Student: The target is a DUF1934 domain-containing protein from Bacillaceae.

Target sequence: MNGHEAGIPVRLMMETVIENGQQRDVHKATAPGIIYRKKDATFLKYTEVIEEAGSVNNVIKITNEGIVILRGGSVSMRQKFLIGQTTEGMYDTPYGQLWMETTTHKMNFRYNQQRNEGDLLLRYNLVLQGEDTGTFTIKMNFQEA

Starting binder: MRRRFDDDDFELGDLDSEAWFERRFGRRRYRRFLESRRNPKLFSKIAKENGLTRREAVKKLFA

Co-folded model of the target and the binder:
Amino acid sequence: MNGHEAGIPVRLMMETVIENGQQRDVHKATAPGIIYRKKDATFLKYTEVIEEAGSVNNVIKITNEGIVILRGGSVSMRQKFLIGQTTEGMYDTPYGQLWMETTTHKMNFRYNQQRNEGDLLLRYNLVLQGEDTGTFTIKMNFQEA
Amino acid sequence: MRRRFDDDDFELGDLDSEAWFERRFGRRRYRRFLESRRNPKLFSKIAKENGLTRREAVKKLFA
């Protein structure tokens, strides 16, 4: 067996930049998380609290083919990332159900398994219900807790 | 009550996004999703009902 089936605790540092025209929004967060490998994928899990929406768990599956993010708890979301492609998703929120189109511009994942640290970079355009909401850049850095 | 996910939810590996959503939400709810998917006023309506601009709503949902 070449992979760990038990999760390794990590500290996550996350930054989301949303750019739409001349508007730019930056959100930074830290959270404890767990990283592990299963088959040919790396999984990164963490929980966040969204004001008024409650607790949301995130599970990120990273493969050579692409990335899929599931968000569950007070919401239900599946978002798929394939470089250079537009993919479809849905976001079921307390406010309503939203159709998503994600066009992935950049996707990079680095994981040093000996040090249990690395980073994830995603850049994509997001269309919600046919409305272009801008370009998102997500950077995550993780290191063994 | 929304379901919390784990890595088992990815192991529906032969399902595409549409099949995954149909199983998660059921056929009727999924068809309503499909019928509404090109209604841009729906997102604006959701933001307005919660006292938010579209920009604020995007941040709440994705940041």

All the structures and binding effects we discuss are computed, not measured.

What does L61R do to the binder?

Tutor: Predicted binding is weaker. L61 rests against the target's Y91, T93 and Y95, with backbone hydrogen bonds to R71 and Y91. The arginine variant cannot be placed reliably, but a charge probably suits this largely aromatic patch poorly.

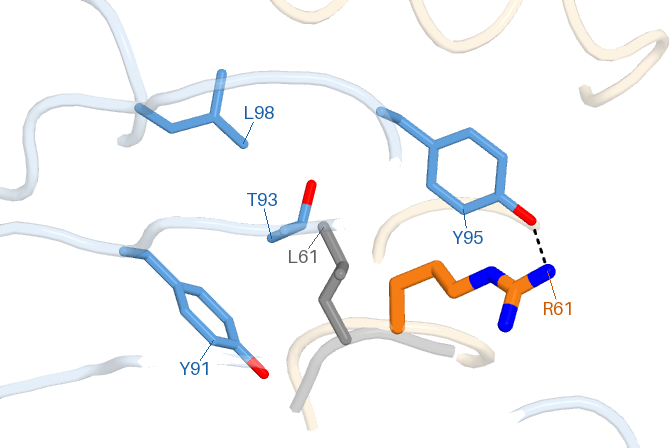
L61R, with the old side chain gray, the new one orange, and target Y91, T93, Y95 and L98 blue. These views use one predicted model apiece and draw its polar contacts as dashes; the text follows the consensus of the predictions, so the two can differ.

Student: What about S36T?

Tutor: It ranks level with the current lead, still the starting binder. Both residues make a backbone hydrogen bond to target Q129, so the added methyl seems unimportant.

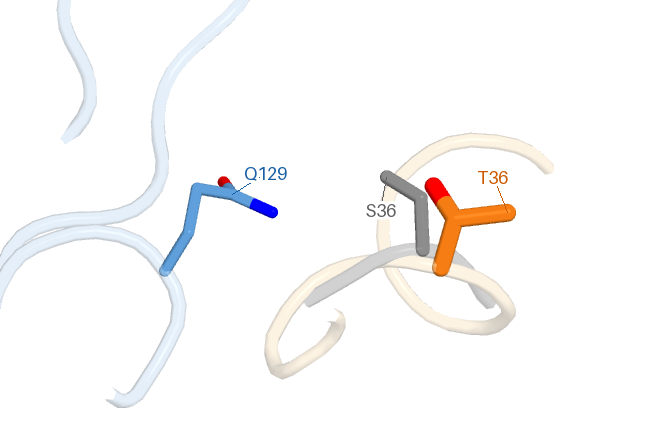
S36T beside target Q129.

Student: And F10Y?

Tutor: The variant scores about the same. F10 touches target F43, V59, K61, V68 and L70. Tyrosine keeps F43 and K61 and reaches K39, while the pose shifts and binder D9 gains a salt bridge to target K45. Gains may offset losses.

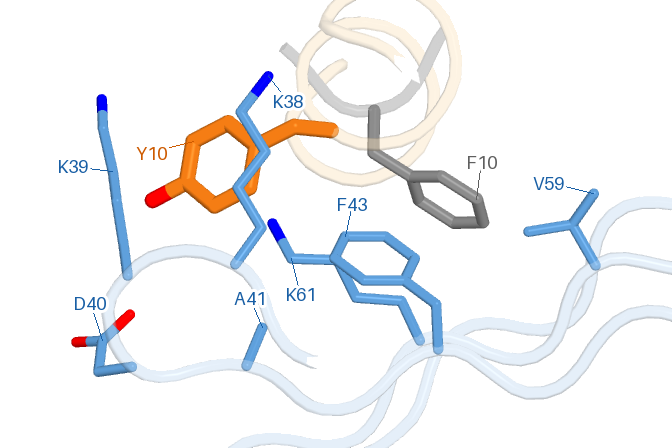
F10Y near target K39, F43, V59 and K61.

Student: How does P40L fare?

Tutor: It is expected to hurt. This loop proline only grazes target Q129 and E131, and the variant's pose is uncertain, so contacts offer no explanation. Proline's rigidity may help shape the loop.

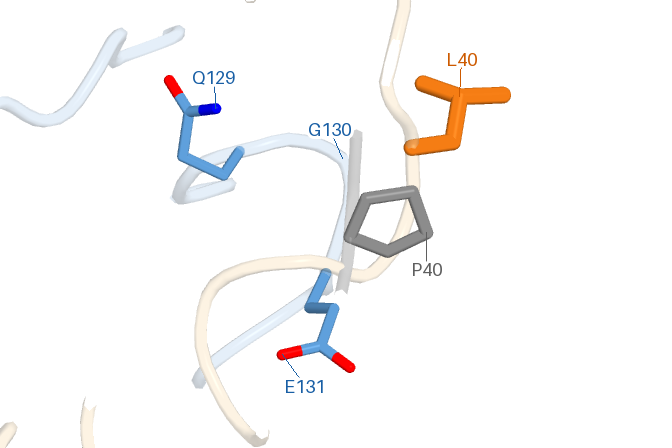
P40L beside target Q129, G130 and E131.

Student: What happens with R55L?

Tutor: It ranks lower. Leucine keeps arginine's contact with target Q23 but loses the salt bridge to D25. Contacts also change elsewhere, so the bridge is not necessarily the cause.

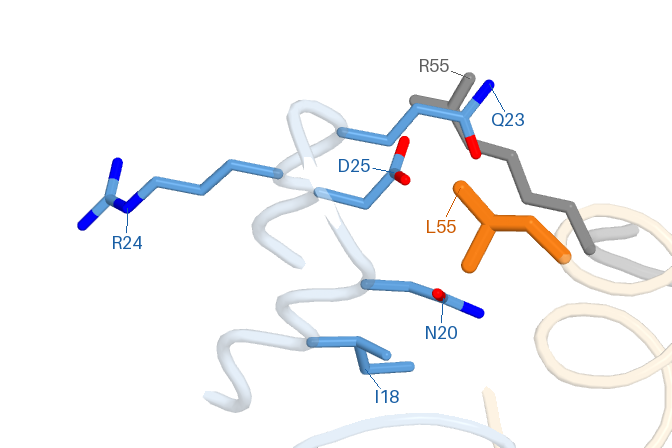
R55L near target Q23 and D25.

Student: And F10E?

Tutor: Predicted binding hardly changes. Glutamate keeps target F43, leaves the V59, V68 and L70 patch, and forms a salt bridge with K39. Binder D9 again pairs with target K45, so charged contacts may compensate for the missing ring.

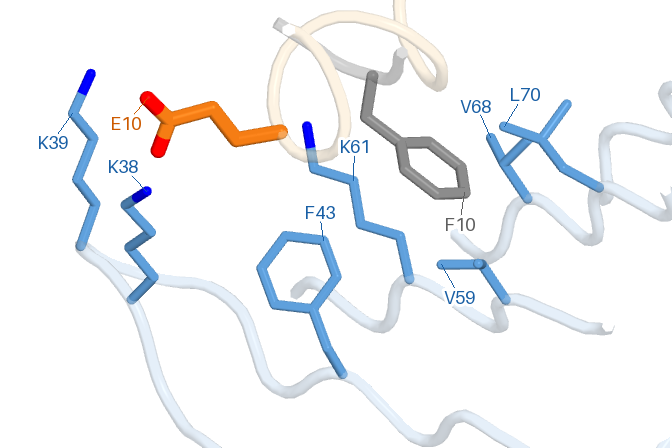
F10E near target K38, K39 and F43.

Student: What does G13L do?

Tutor: It comes out ahead in the prediction and becomes the current lead. Glycine has no lasting target contact, whereas leucine reaches from the first helix to target F43, V59, K61, V68 and L70. Covering this mostly hydrophobic patch probably helps, and leucine also favors helices. The pose shifts too, with binder F5 leaving target L70 and R71 and pairing its backbone with E5.

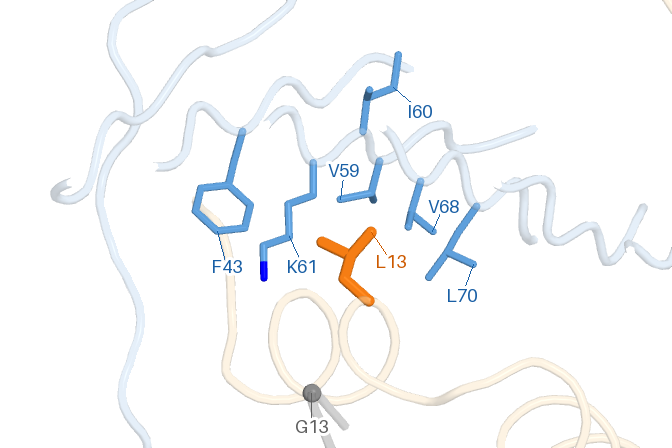
G13L near target F43, V59, V68 and L70, with the old binder laid onto the new pose.

Student: With L13 in place, what about K59R?

Tutor: It ties with the current lead. Either positive side chain lies against target D25 and forms a salt bridge with it.

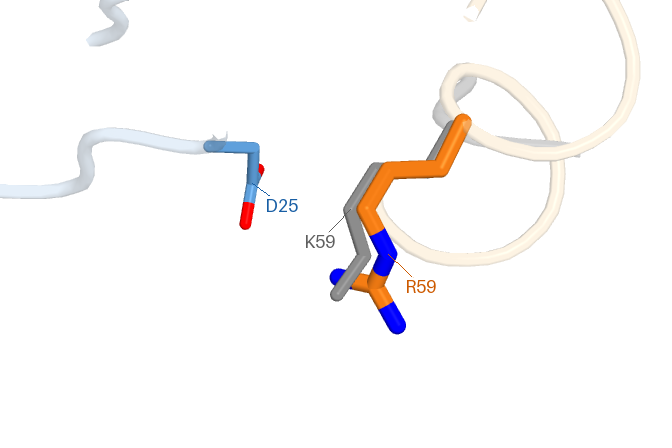
K59R beside target D25.

Student: And D9I?

Tutor: This variant scores below the current lead. D9, in the first helix, touches target V59 and pairs with K45. Isoleucine keeps V59 and adds L70, but the salt bridge goes, as do backbone hydrogen bonds from binder R4 and F5. The charge may help hold this segment in place.

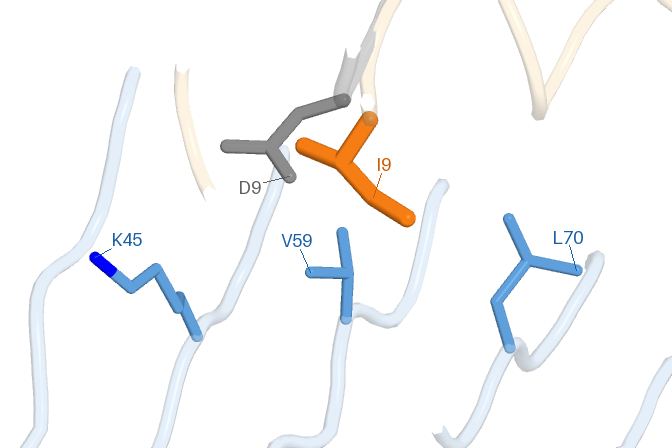
D9I near target K45, V59 and L70.

Student: How about W20E?

Tutor: Predicted binding is far weaker. From the second helix, tryptophan spreads over target L70, S76, M77 and R78. Glutamate holds none of them, and binder R4 and F5 lose contacts too, suggesting that the broad ring is an anchor.

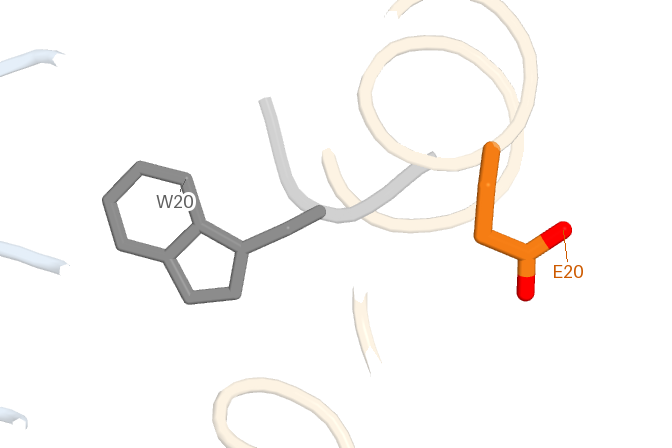
W20E, with the old binder laid onto the new pose.

Student: What comes of L42S?

Tutor: It ranks higher and joins G13L in the current lead. The loop leucine leans on target Q129, while serine only brushes Q129 and E131. Nearby, binder P40 gains contact with target W99 and Q129. A small polar residue may let the loop settle differently, though serine's own contacts don't explain the gain.

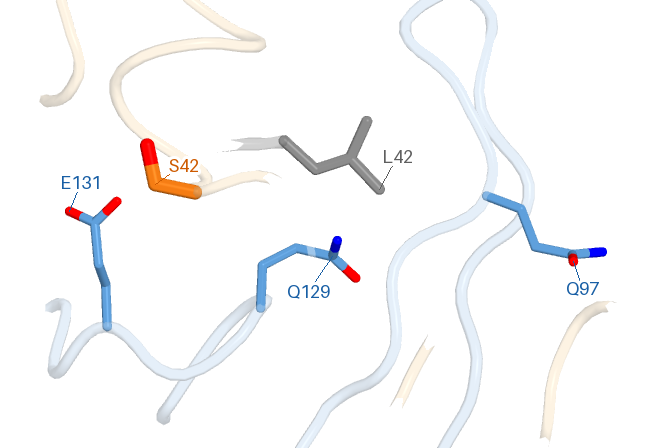
L42S near target Q97, Q129 and E131.

Student: And L13Y?

Tutor: It comes out far behind in the prediction. Tyrosine keeps most of leucine's partners but loses target V68, and backbone hydrogen bonds from binder R4 and F5 disappear. Its bulk and hydroxyl probably fit the hydrophobic patch badly.

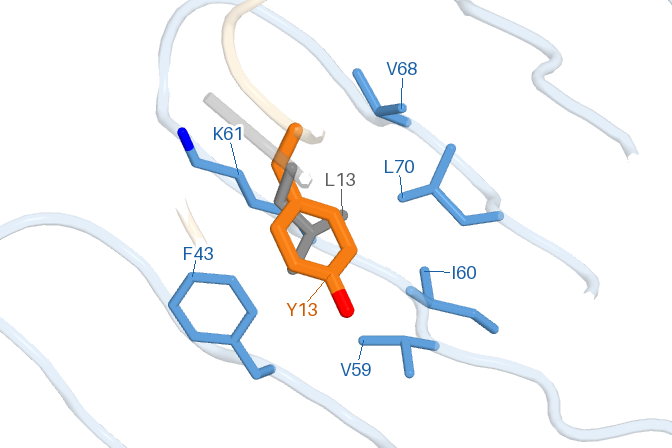
L13Y near target F43, V59, K61, V68 and L70.

Student: What about D14L?

Tutor: That edit is expected to hurt. D14, at the end of the first helix, forms a salt bridge with target K61. Leucine scarcely reaches that lysine, so the lost charge pair is the likely cost.

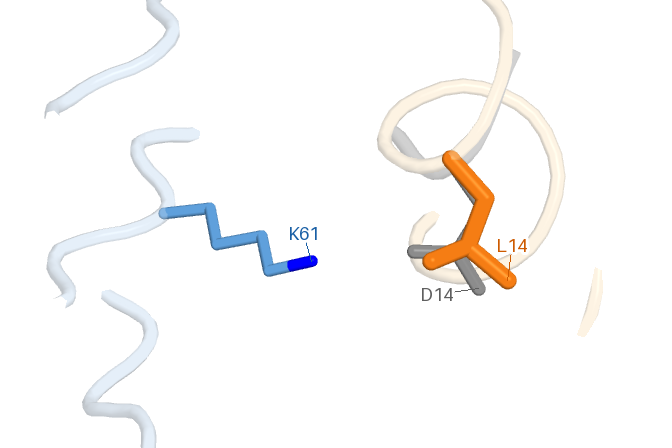
D14L beside target K61.

Student: And R29G?

Tutor: The ranking is essentially unchanged. Glycine gives up the third helix's salt bridge to target D92 and makes no stable contact in its place, so that bridge appears dispensable.

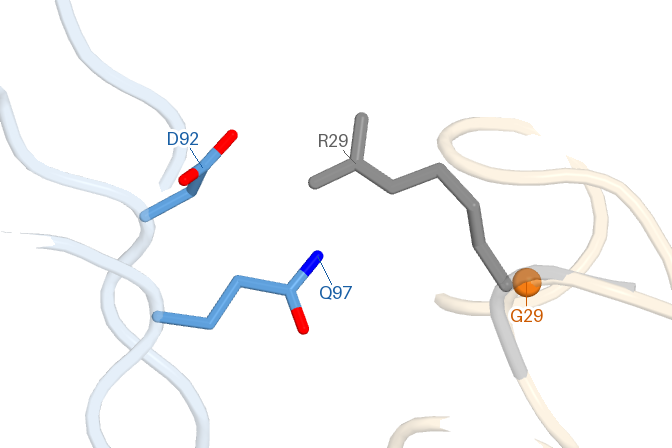
R29G near target D92 and Q97.

Student: How does L13F compare?

Tutor: It ranks lower than the current lead. Phenylalanine touches the same target residues as leucine, but binder R4 loses target H4 and binder F5 loses target L44. Together with tyrosine, this suggests that a ring fits less well here, with the hydroxyl adding a further cost.

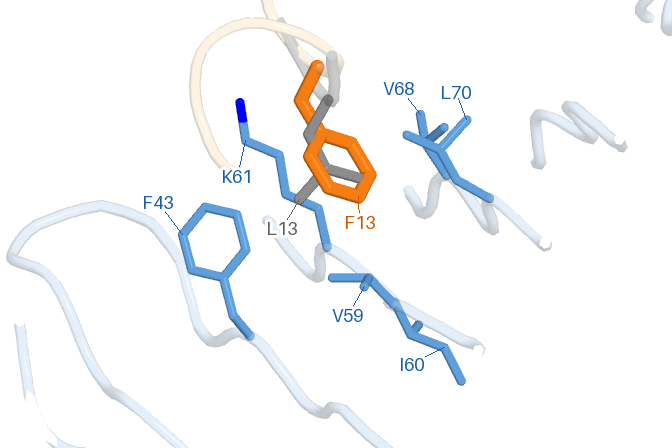
L13F near target F43, V59, K61, V68 and L70.

Student: What does W20N do?

Tutor: It scores far below the current lead. Tryptophan here covers target L70, S76, M77, R78 and M90, and asparagine keeps hold of none. Since neutral and acidic replacements both fare poorly, losing the large ring is the likelier cause than charge.

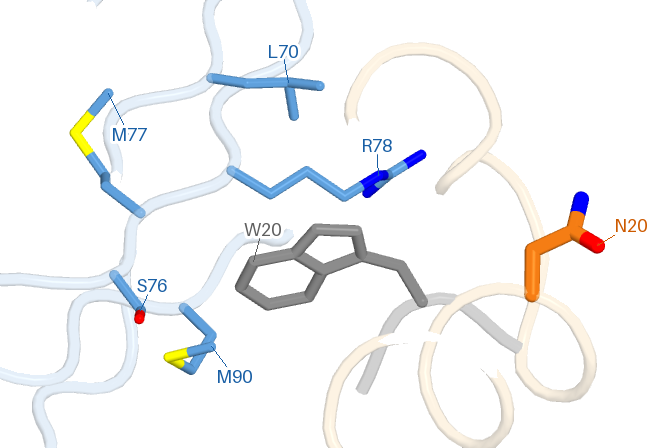
W20N near target L70, S76, M77, R78 and M90.

Student: And R55I?

Tutor: It comes out about even, so the current lead stays. Isoleucine only skims target Q23 and D25, without arginine's salt bridge. That bridge therefore seems optional, and the contacts don't explain why leucine ranks lower in the earlier background.

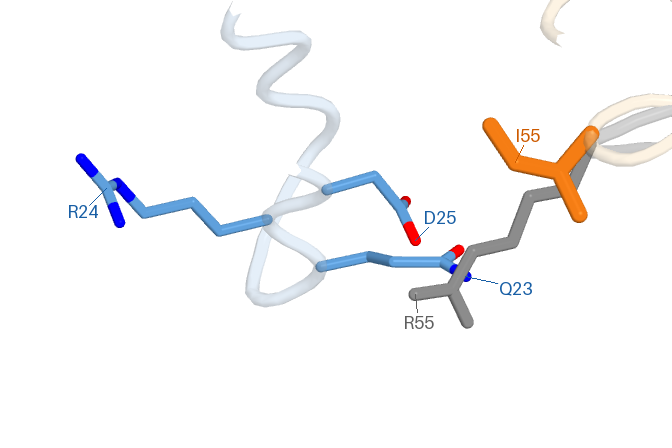
R55I near target Q23, R24 and D25.

Student: Which design is best overall?

Tutor: The one carrying G13L and L42S, whose predicted binding is far stronger than the starting binder's, with a confidently modelled interface.

Its sequence: MRRRFDDDDFELLDLDSEAWFERRFGRRRYRRFLESRRNPKSFSKIAKENGLTRREAVKKLFA

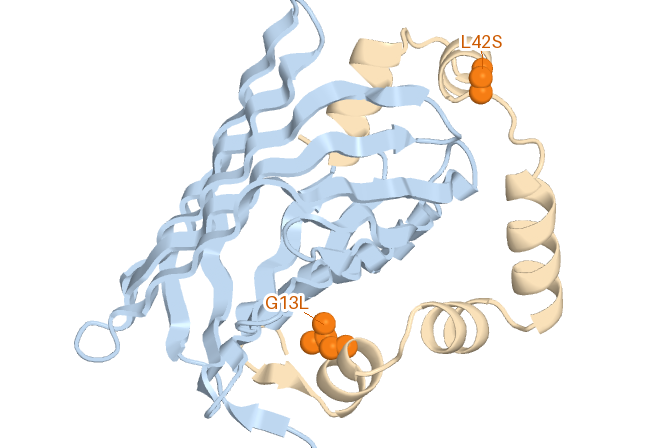
The final complex, with the target pale blue, the binder pale orange, and the G13L and L42S side chains as orange spheres.

Student: So what does this target want from a binder?

Tutor: The predictions favor well-fitted hydrophobic anchors: leucine at binder position 13 against target F43, V59, V68 and L70, tryptophan at 20 across target S76 to R78 and M90, and leucine at 61 against target Y91 and Y95. Binder F5, F43 and F62 also make broad contacts, though no edit tests them.

They favor aspartates at binder positions 9 and 14, facing target K45 and K61, and a loop with proline at 40 and a small serine at 42. There is more freedom at binder positions 29, 36 and 59, and at 10 in the starting design, while 55 gives mixed results.

The binder edits to avoid are aromatic rings at 13, smaller polar residues at 20, arginine at 61, leucine at 40 or 55, and hydrophobic replacements for the acids at 9 and 14.